# Designing a minibinder against an HTH lysR-type domain-containing protein

The target is an HTH lysR-type domain-containing protein from Pseudomonadota.

Target sequence: MTAKHRLKLQARIYCGDEIAMGPGKADLLEAIDHEGSISAAARVLGMSYRRAWLLVDAMNRCWKVPLVEAVAGGGRERGARVTEDGRTVLAQFRGLQARMAQLAQSEEYAALEQTLRRDPLAPKAP

Starting binder: GDSTKFPHSPRFERIYRQLNEAIARHRRLQMAGAPREAQQAARRRVLELFDLAEEQDALDEAASQ

Structure prediction before any mutation:
Amino acid sequence: MTAKHRLKLQARIYCGDEIAMGPGKADLLEAIDHEGSISAAARVLGMSYRRAWLLVDAMNRCWKVPLVEAVAGGGRERGARVTEDGRTVLAQFRGLQARMAQLAQSEEYAALEQTLRRDPLAPKAP
Amino acid sequence: GDSTKFPHSPRFERIYRQLNEAIARHRRLQMAGAPREAQQAARRRVLELFDLAEEQDALDEAASQ
Repeated sequence: MTAKHRLKLQARIYCGDEIAMGPGKADLLEAIDHEGSISAAARVLGMSYRRAWLLVDAMNRCWKVPLVEAVAGGGRERGARVTEDGRTVLAQFRGLQARMAQLAQSEEYAALEQTLRRDPLAPKAP
Repeated sequence: GDSTKFPHSPRFERIYRQLNEAIARHRRLQMAGAPREAQQAARRRVLELFDLAEEQDALDEAASQ
């Protein structure tokens, strides 16, 4: 599925001032699940290992249960896995994303889309 | 990571081991509910080691060319 809607809706879940879950963090969890390490997942997604580690750290601080945990092992690439709780959170978030995609058929969506520019006007020069 | 096209130096490997150890320690303190100051210090150590690893990665890359 790749919907080319001009009006793009995205979900973000907050824990206080931090984003506990959003499309990027969900993609990272999925990549960790497939790759078996944070560094490999980061490479697949085109982000630095530091950035990926910070996103995992934020998730593990936001949710009541850890979403990602270390796997025993040595070597340069430290293993990681998505916990059973992390898979549940990911699945629930993907379900919310799917329900939000259905909003594209709503009258409100169509009305808002009609008033939205295709591209923003250039910012005013100082 | 494993997609690099150059061998990393022994210094980089040592930094990466320290990084992994720091990450594990930070996680243990977090799970144990250690004092906030101790958790923050452990997190800062992880970030310091990320800086060192990135610097060494760049030095190793330059040396390989």

All structures and outcomes here are model predictions, and none has been tested by experiment.

## The helices facing target Tyr49 and Arg50

The starting binder is the first template, the best design so far on which each swap is made. Its Phe50, in helix 2, rests against target Tyr49, Arg50 and Trp53. Is proline in place of Phe50 a help, a hindrance, or neither for binding?

A hindrance, the prediction says, so the template stays. The variant cannot be placed reliably on the target. Proline removes the aromatic ring and tends to disrupt helices, and either effect could be responsible.

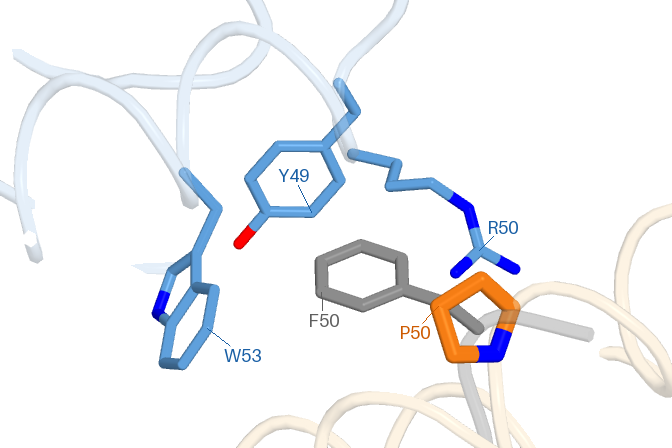
Proline (orange) in place of binder Phe50 (gray), laid onto the template's pose, with target Tyr49, Arg50 and Trp53 in blue. The close-ups each come from a single predicted structure, whose polar contacts are dashed; the text counts only contacts that most of the models share.

Binder Tyr16, in helix 1, only grazes target Tyr49. We need a binder at least as good as the template. Does leucine in place of Tyr16 clear that bar?

No, it is predicted to fall short. No dependable binding arrangement emerges. So light a contact hardly explains the loss, though the ring may help shape the binding face.

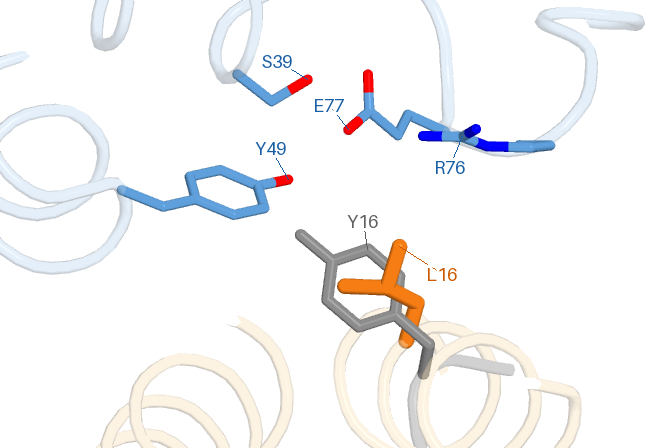
Leucine in place of binder Tyr16, with target Ser39, Tyr49, Arg76 and Glu77.

Return to the binder ring lying against target Tyr49, Arg50 and Trp53. In which direction does isoleucine in place of Phe50 shift affinity?

Downward; predicted affinity drops. The geometry of the complex becomes uncertain. Hydrophobicity alone seems insufficient here, perhaps because a short, branched side chain cannot cover these residues as a flat ring does.

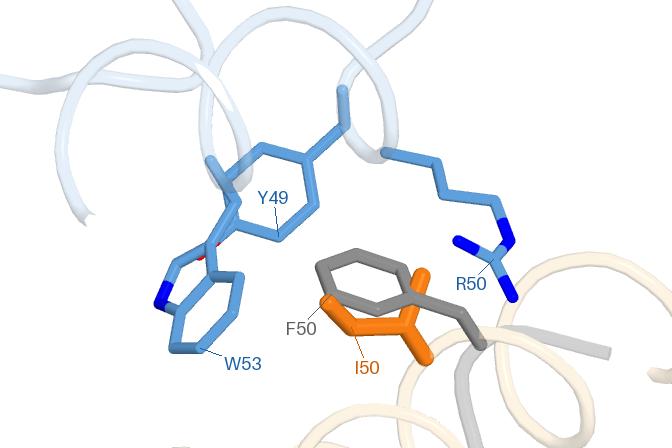
Isoleucine in place of binder Phe50, with target Tyr49, Arg50 and Trp53.

Next along helix 2, binder Asp51 forms a salt bridge with target Arg50. How would you rate arginine in place of Asp51?

Harmful to binding, most likely, as modelled. The variant finds no convincing position on the target. Reversing the charge probably turns an attraction to target Arg50 into a repulsion.

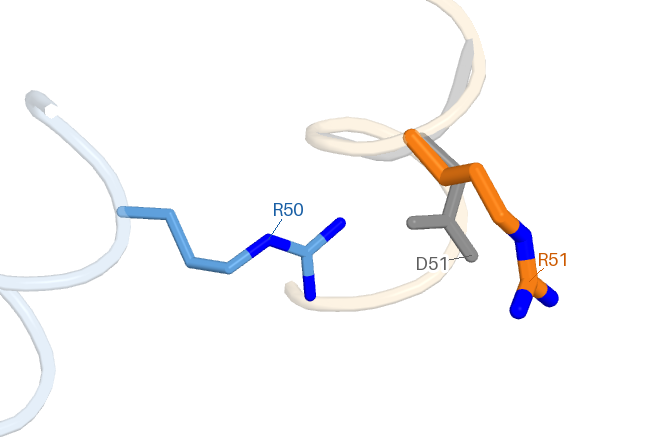
Arginine in place of binder Asp51, laid onto the template's pose beside target Arg50.

Binder Glu54, a helical turn further on, also pairs with target Arg50. What is your verdict on glutamine in place of Glu54: help, hindrance, or neither?

A predicted hindrance. The binder's placement is left in doubt. Glutamine keeps nearly the same size and can still form hydrogen bonds, which suggests that the negative charge is what matters.

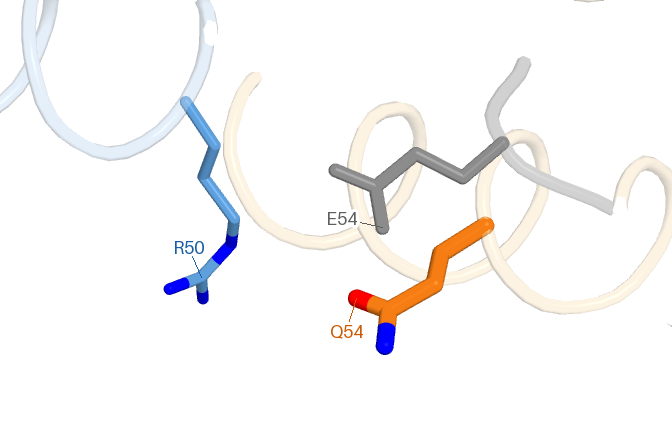
Glutamine in place of binder Glu54, with target Arg50.

## Along helix 1 and back to helix 2

Binder Asn20, in helix 1, brushes Arg76 and Arg78 in a target loop. Is the variant with leucine in place of Asn20 at least as good as the template?

No, its computed binding falls short. There is no trustworthy pose to inspect, but a polar amide plausibly suits this arginine-rich loop better than a side chain unable to form hydrogen bonds.

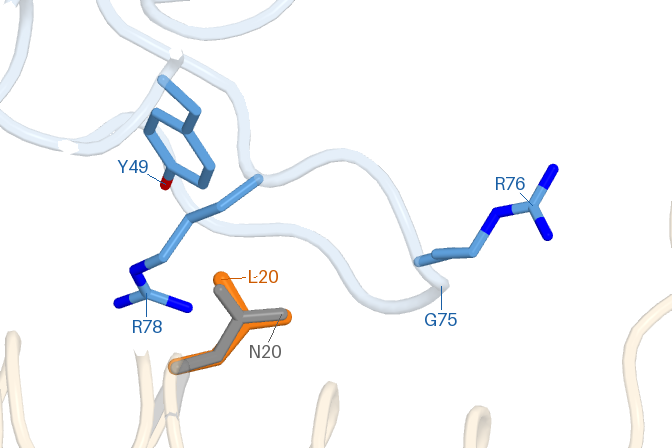
Leucine in place of binder Asn20, laid onto the template's pose, with target Tyr49, Gly75, Arg76 and Arg78.

Further along helix 1, binder Arg27 makes only glancing contact with target Asn60. Which way does affinity move with lysine in place of Arg27?

Downward; affinity is expected to drop. The modelled complex is no longer well defined. The charge is unchanged, and the faint original contact does not explain the result.

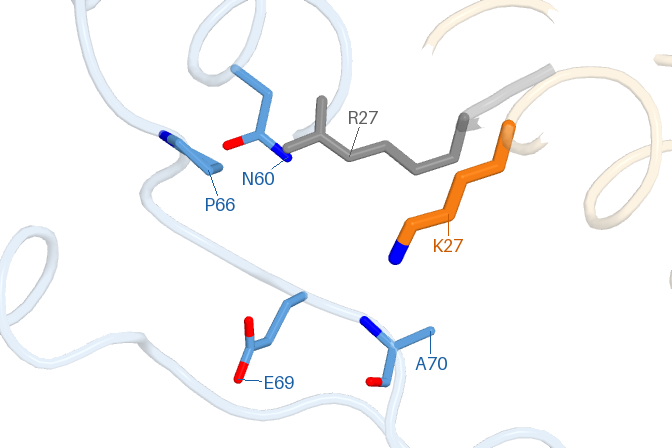
Lysine in place of binder Arg27, with target Asn60, Pro66, Glu69 and Ala70.

Consider again binder Tyr16, just within reach of target Tyr49. How does glutamate in place of Tyr16 rate as a modification?

Most likely harmful, by the prediction. No reliable pose results, although an acid might seem suited to nearby target Arg76. Since leucine also loses ground, tyrosine's size or aromatic shape may count for more than its light contact suggests.

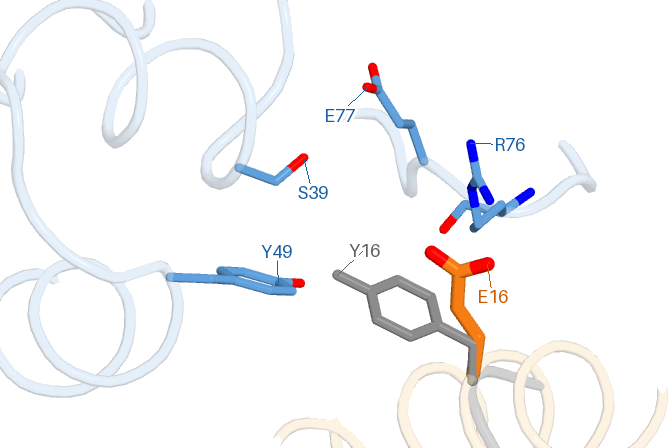
Glutamate in place of binder Tyr16, laid onto the template's pose, with target Ser39, Tyr49, Arg76 and Glu77.

The template still has the salt bridge from binder Asp51 to target Arg50. Does leucine in place of Asp51 help binding, hinder it, or do neither?

It hinders predicted binding. How this variant would sit on the target is unclear. Leucine introduces no repelling charge, so losing the acid appears to be costly in itself.

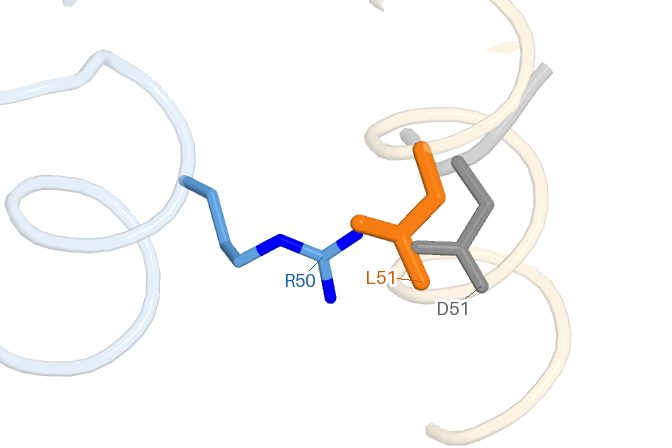
Leucine in place of binder Asp51, laid onto the template's pose beside target Arg50.

## The binder's N-terminal loop

Binder Asp2 lies in a loop and has no lasting contact with the target. Does phenylalanine in place of Asp2 meet the standard set by the template?

Yes, and it is predicted to surpass it by far, so this variant becomes the template. Phe2 settles against target Tyr49. Elsewhere, binder Leu19 now packs against that same tyrosine, binder Asn20 hydrogen-bonds to it, and binder Tyr16 hydrogen-bonds to target Ser39. The added ring probably helps enclose the target tyrosine and seats helix 1 more firmly. A position outside the existing interface can thus improve contacts well beyond its own.

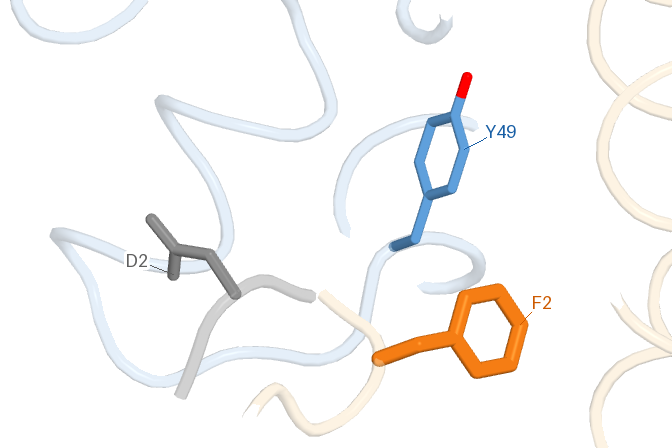
Phenylalanine in place of binder Asp2, with the earlier binder laid onto the new pose beside target Tyr49.

With binder Phe2 now lying against target Tyr49, in which direction does glutamine in place of Phe2 shift affinity?

Downward; predicted affinity drops steeply, and the template keeps Phe2. Gln2 merely skims target Arg76. Binder Tyr16 loses its hydrogen bond to target Ser39, binder Asn20 loses one to the backbone of target Arg76, and binder Ile23 no longer packs against target Tyr49. Both aspartate and neutral glutamine do much worse than phenylalanine, so the benefit likely comes from the hydrophobic ring rather than from removing a charge.

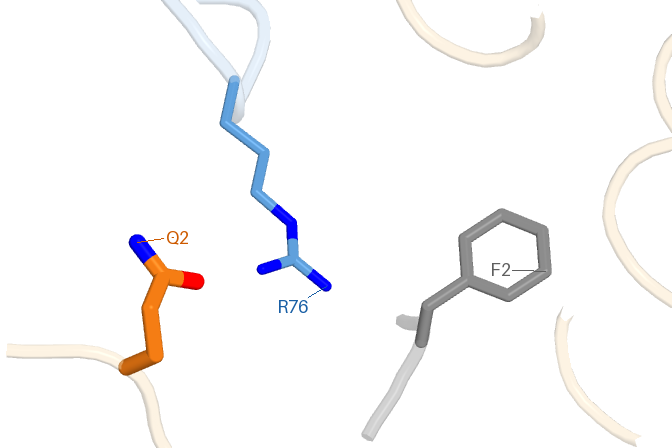
Glutamine in place of binder Phe2, with the template laid onto the variant's pose beside target Arg76.

## The two ends of helix 1

In the current template, binder Arg27 hydrogen-bonds to the backbone of target Val68. How would you rate phenylalanine in place of Arg27?

Beneficial, most likely: computed binding improves, and Phe27 joins Phe2 in the template. The ring nestles against target Ile38, Val56, Val68, Glu69 and Ala70. Binder Gln30 gains packing and a hydrogen bond with target Asn60, and binder Met31 meets target Glu69, while the bond from binder Tyr16 to target Ser39 disappears. Covering this largely nonpolar patch, together with the neighbouring gains, seems to outweigh the hydrogen bonds given up.

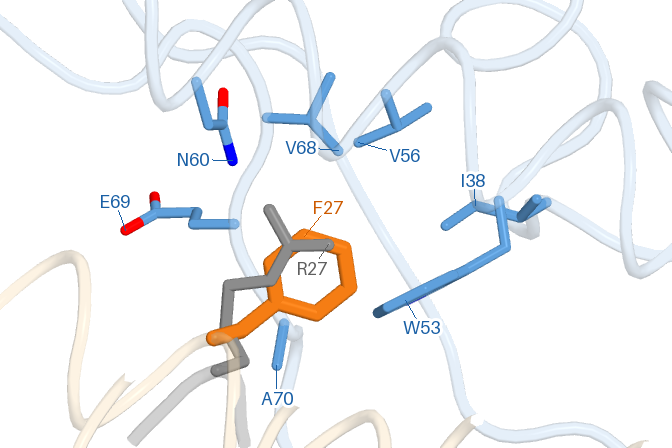
Phenylalanine in place of binder Arg27, with target residues including Ile38, Val56, Val68, Glu69 and Ala70.

Toward the other end of helix 1, binder Ile15 makes no consistent contact with the target. Is leucine in place of Ile15 a help, a hindrance, or neither?

Neither, really; predicted binding is about the same, and the template keeps Ile15. Leu15 also stays clear of the target, although binder Tyr16 picks up contact with target Glu77. A conservative swap away from the interface probably disturbs little.

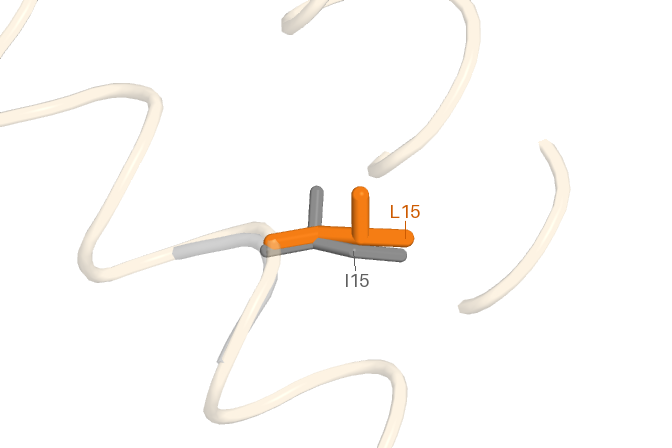
Leucine in place of binder Ile15, with no target residue near enough to be drawn.

## Around target Trp53 and Tyr49

Binder Phe50 still lies against target Tyr49, Arg50 and Trp53. Does the variant with lysine in place of Phe50 at least match the present template?

No, it falls far short in the prediction. No credible bound arrangement is found. Lysine lacks the ring's flat surface and would bring a positive charge near target Arg50, both plausible penalties.

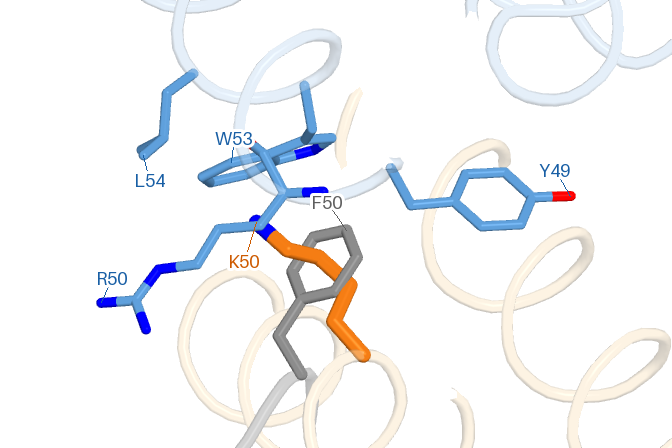
Lysine in place of binder Phe50, with target Tyr49, Arg50, Trp53 and Leu54.

Binder Arg43, in helix 2, leans on target Trp53 and Asp57 and forms a salt bridge with the latter, while sitting near the like charge of target Arg61. Which way does glycine in place of Arg43 move affinity?

Neither way; modelled affinity is about unchanged, and Arg43 stays in the template. Gly43 retains only a slight touch on target Trp53. Relief from repulsion may offset the lost packing and salt bridge, or these contacts may simply contribute little.

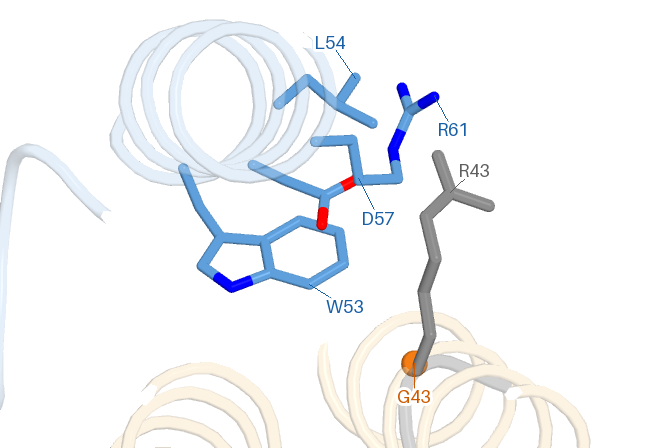
Glycine in place of binder Arg43, with target Trp53, Leu54, Asp57 and Arg61.

Tyrosine in place of Phe50 adds a hydroxyl to the binder ring that meets target Tyr49, Arg50 and Trp53. How does this swap rate?

Very harmful to predicted binding, so Phe50 stays. The variant cannot be positioned with any certainty. The hydroxyl may be crowded, or buried without a partner. Taken with proline, isoleucine and lysine, this suggests a site closely fitted to phenylalanine's shape and nonpolar character.

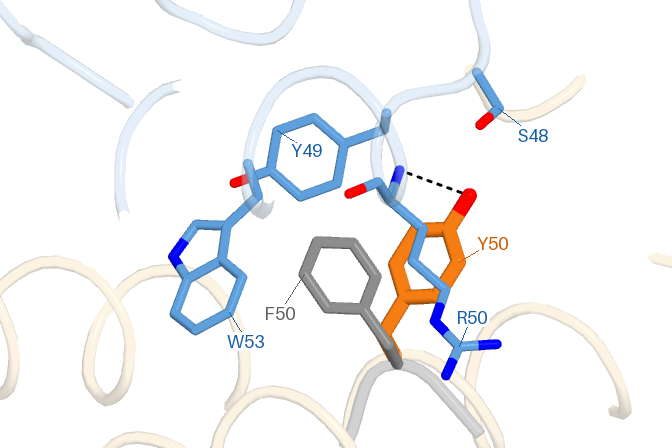
Tyrosine in place of binder Phe50, with target Ser48, Tyr49, Arg50 and Trp53.

From helix 1, binder His26 presses against target Trp53. What is your verdict on isoleucine in place of His26: help, hindrance, or neither?

Neither, as computed, and the template retains His26. Ile26 meets the same tryptophan, and binder Arg43 gains packing against target Arg61. The position seems to need neither an aromatic ring nor histidine's polar atoms.

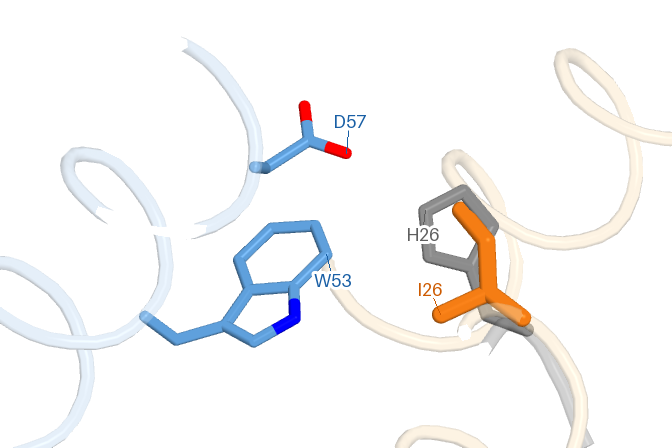
Isoleucine in place of binder His26, with target Trp53 and Asp57.

Binder Leu19, in helix 1, is among the side chains packed around target Tyr49. Does tyrosine in place of Leu19 give a binder at least as good as the template?

No, its expected binding falls far short, and Leu19 stays. The prediction yields no dependable complex. The larger ring and its hydroxyl probably do not fit the space that leucine fills.

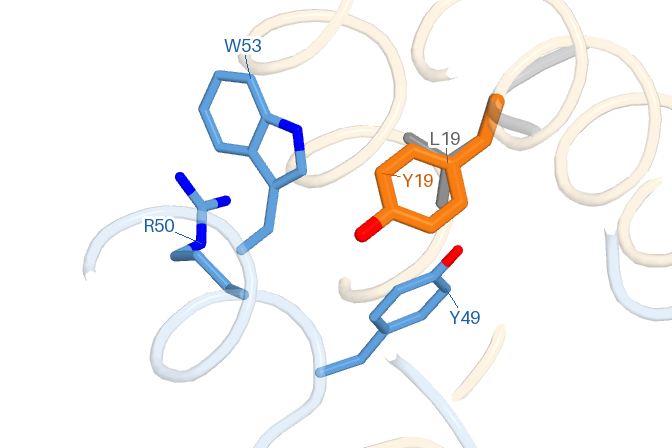
Tyrosine in place of binder Leu19, laid onto the template's pose, with target Tyr49, Arg50 and Trp53.

## The whole interface

The best design carries phenylalanine in place of both Asp2 and Arg27. It is predicted to bind far better than the starting binder, and its interface is modelled with confidence.

Final binder: GFSTKFPHSPRFERIYRQLNEAIARHFRLQMAGAPREAQQAARRRVLELFDLAEEQDALDEAASQ

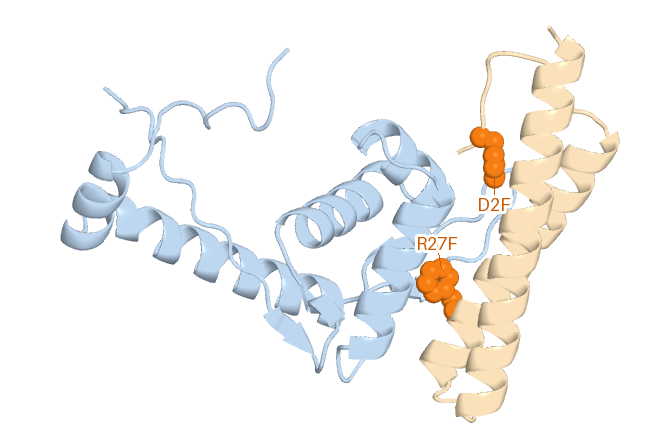
The final complex, with the target in pale blue, the binder in pale orange, and binder Phe2 and Phe27 as orange spheres.

The predictions favor a binder that surrounds target Tyr49 and Trp53 with well-fitted hydrophobic side chains. Binder Phe50 and Ile23 reach both rings. Binder Phe2, Tyr16 and Leu19 gather around the tyrosine, while binder His26, Val46 and Leu47 line the tryptophan, though positions 23, 46 and 47 are not varied here. A phenylalanine at binder position 27 extends the interface over target Ile38, Val56 and the strand from Val68 to Ala70.

Around this core, the predictions favor acids at binder positions 51 and 54 to pair with target Arg50. They also favor keeping binder Asn20, which hydrogen-bonds to target Tyr49 and the backbone of target Arg76. Binder positions 15, 26 and 43 each tolerate the swap tried there.

On the binder, the predictions argue against replacing Phe50, even with tyrosine, trading the ring of Tyr16 for leucine or glutamate, or enlarging Leu19 to tyrosine. They likewise disfavor aspartate or glutamine at position 2, leucine at position 20, a positive side chain at position 27, and the loss of either acid facing target Arg50.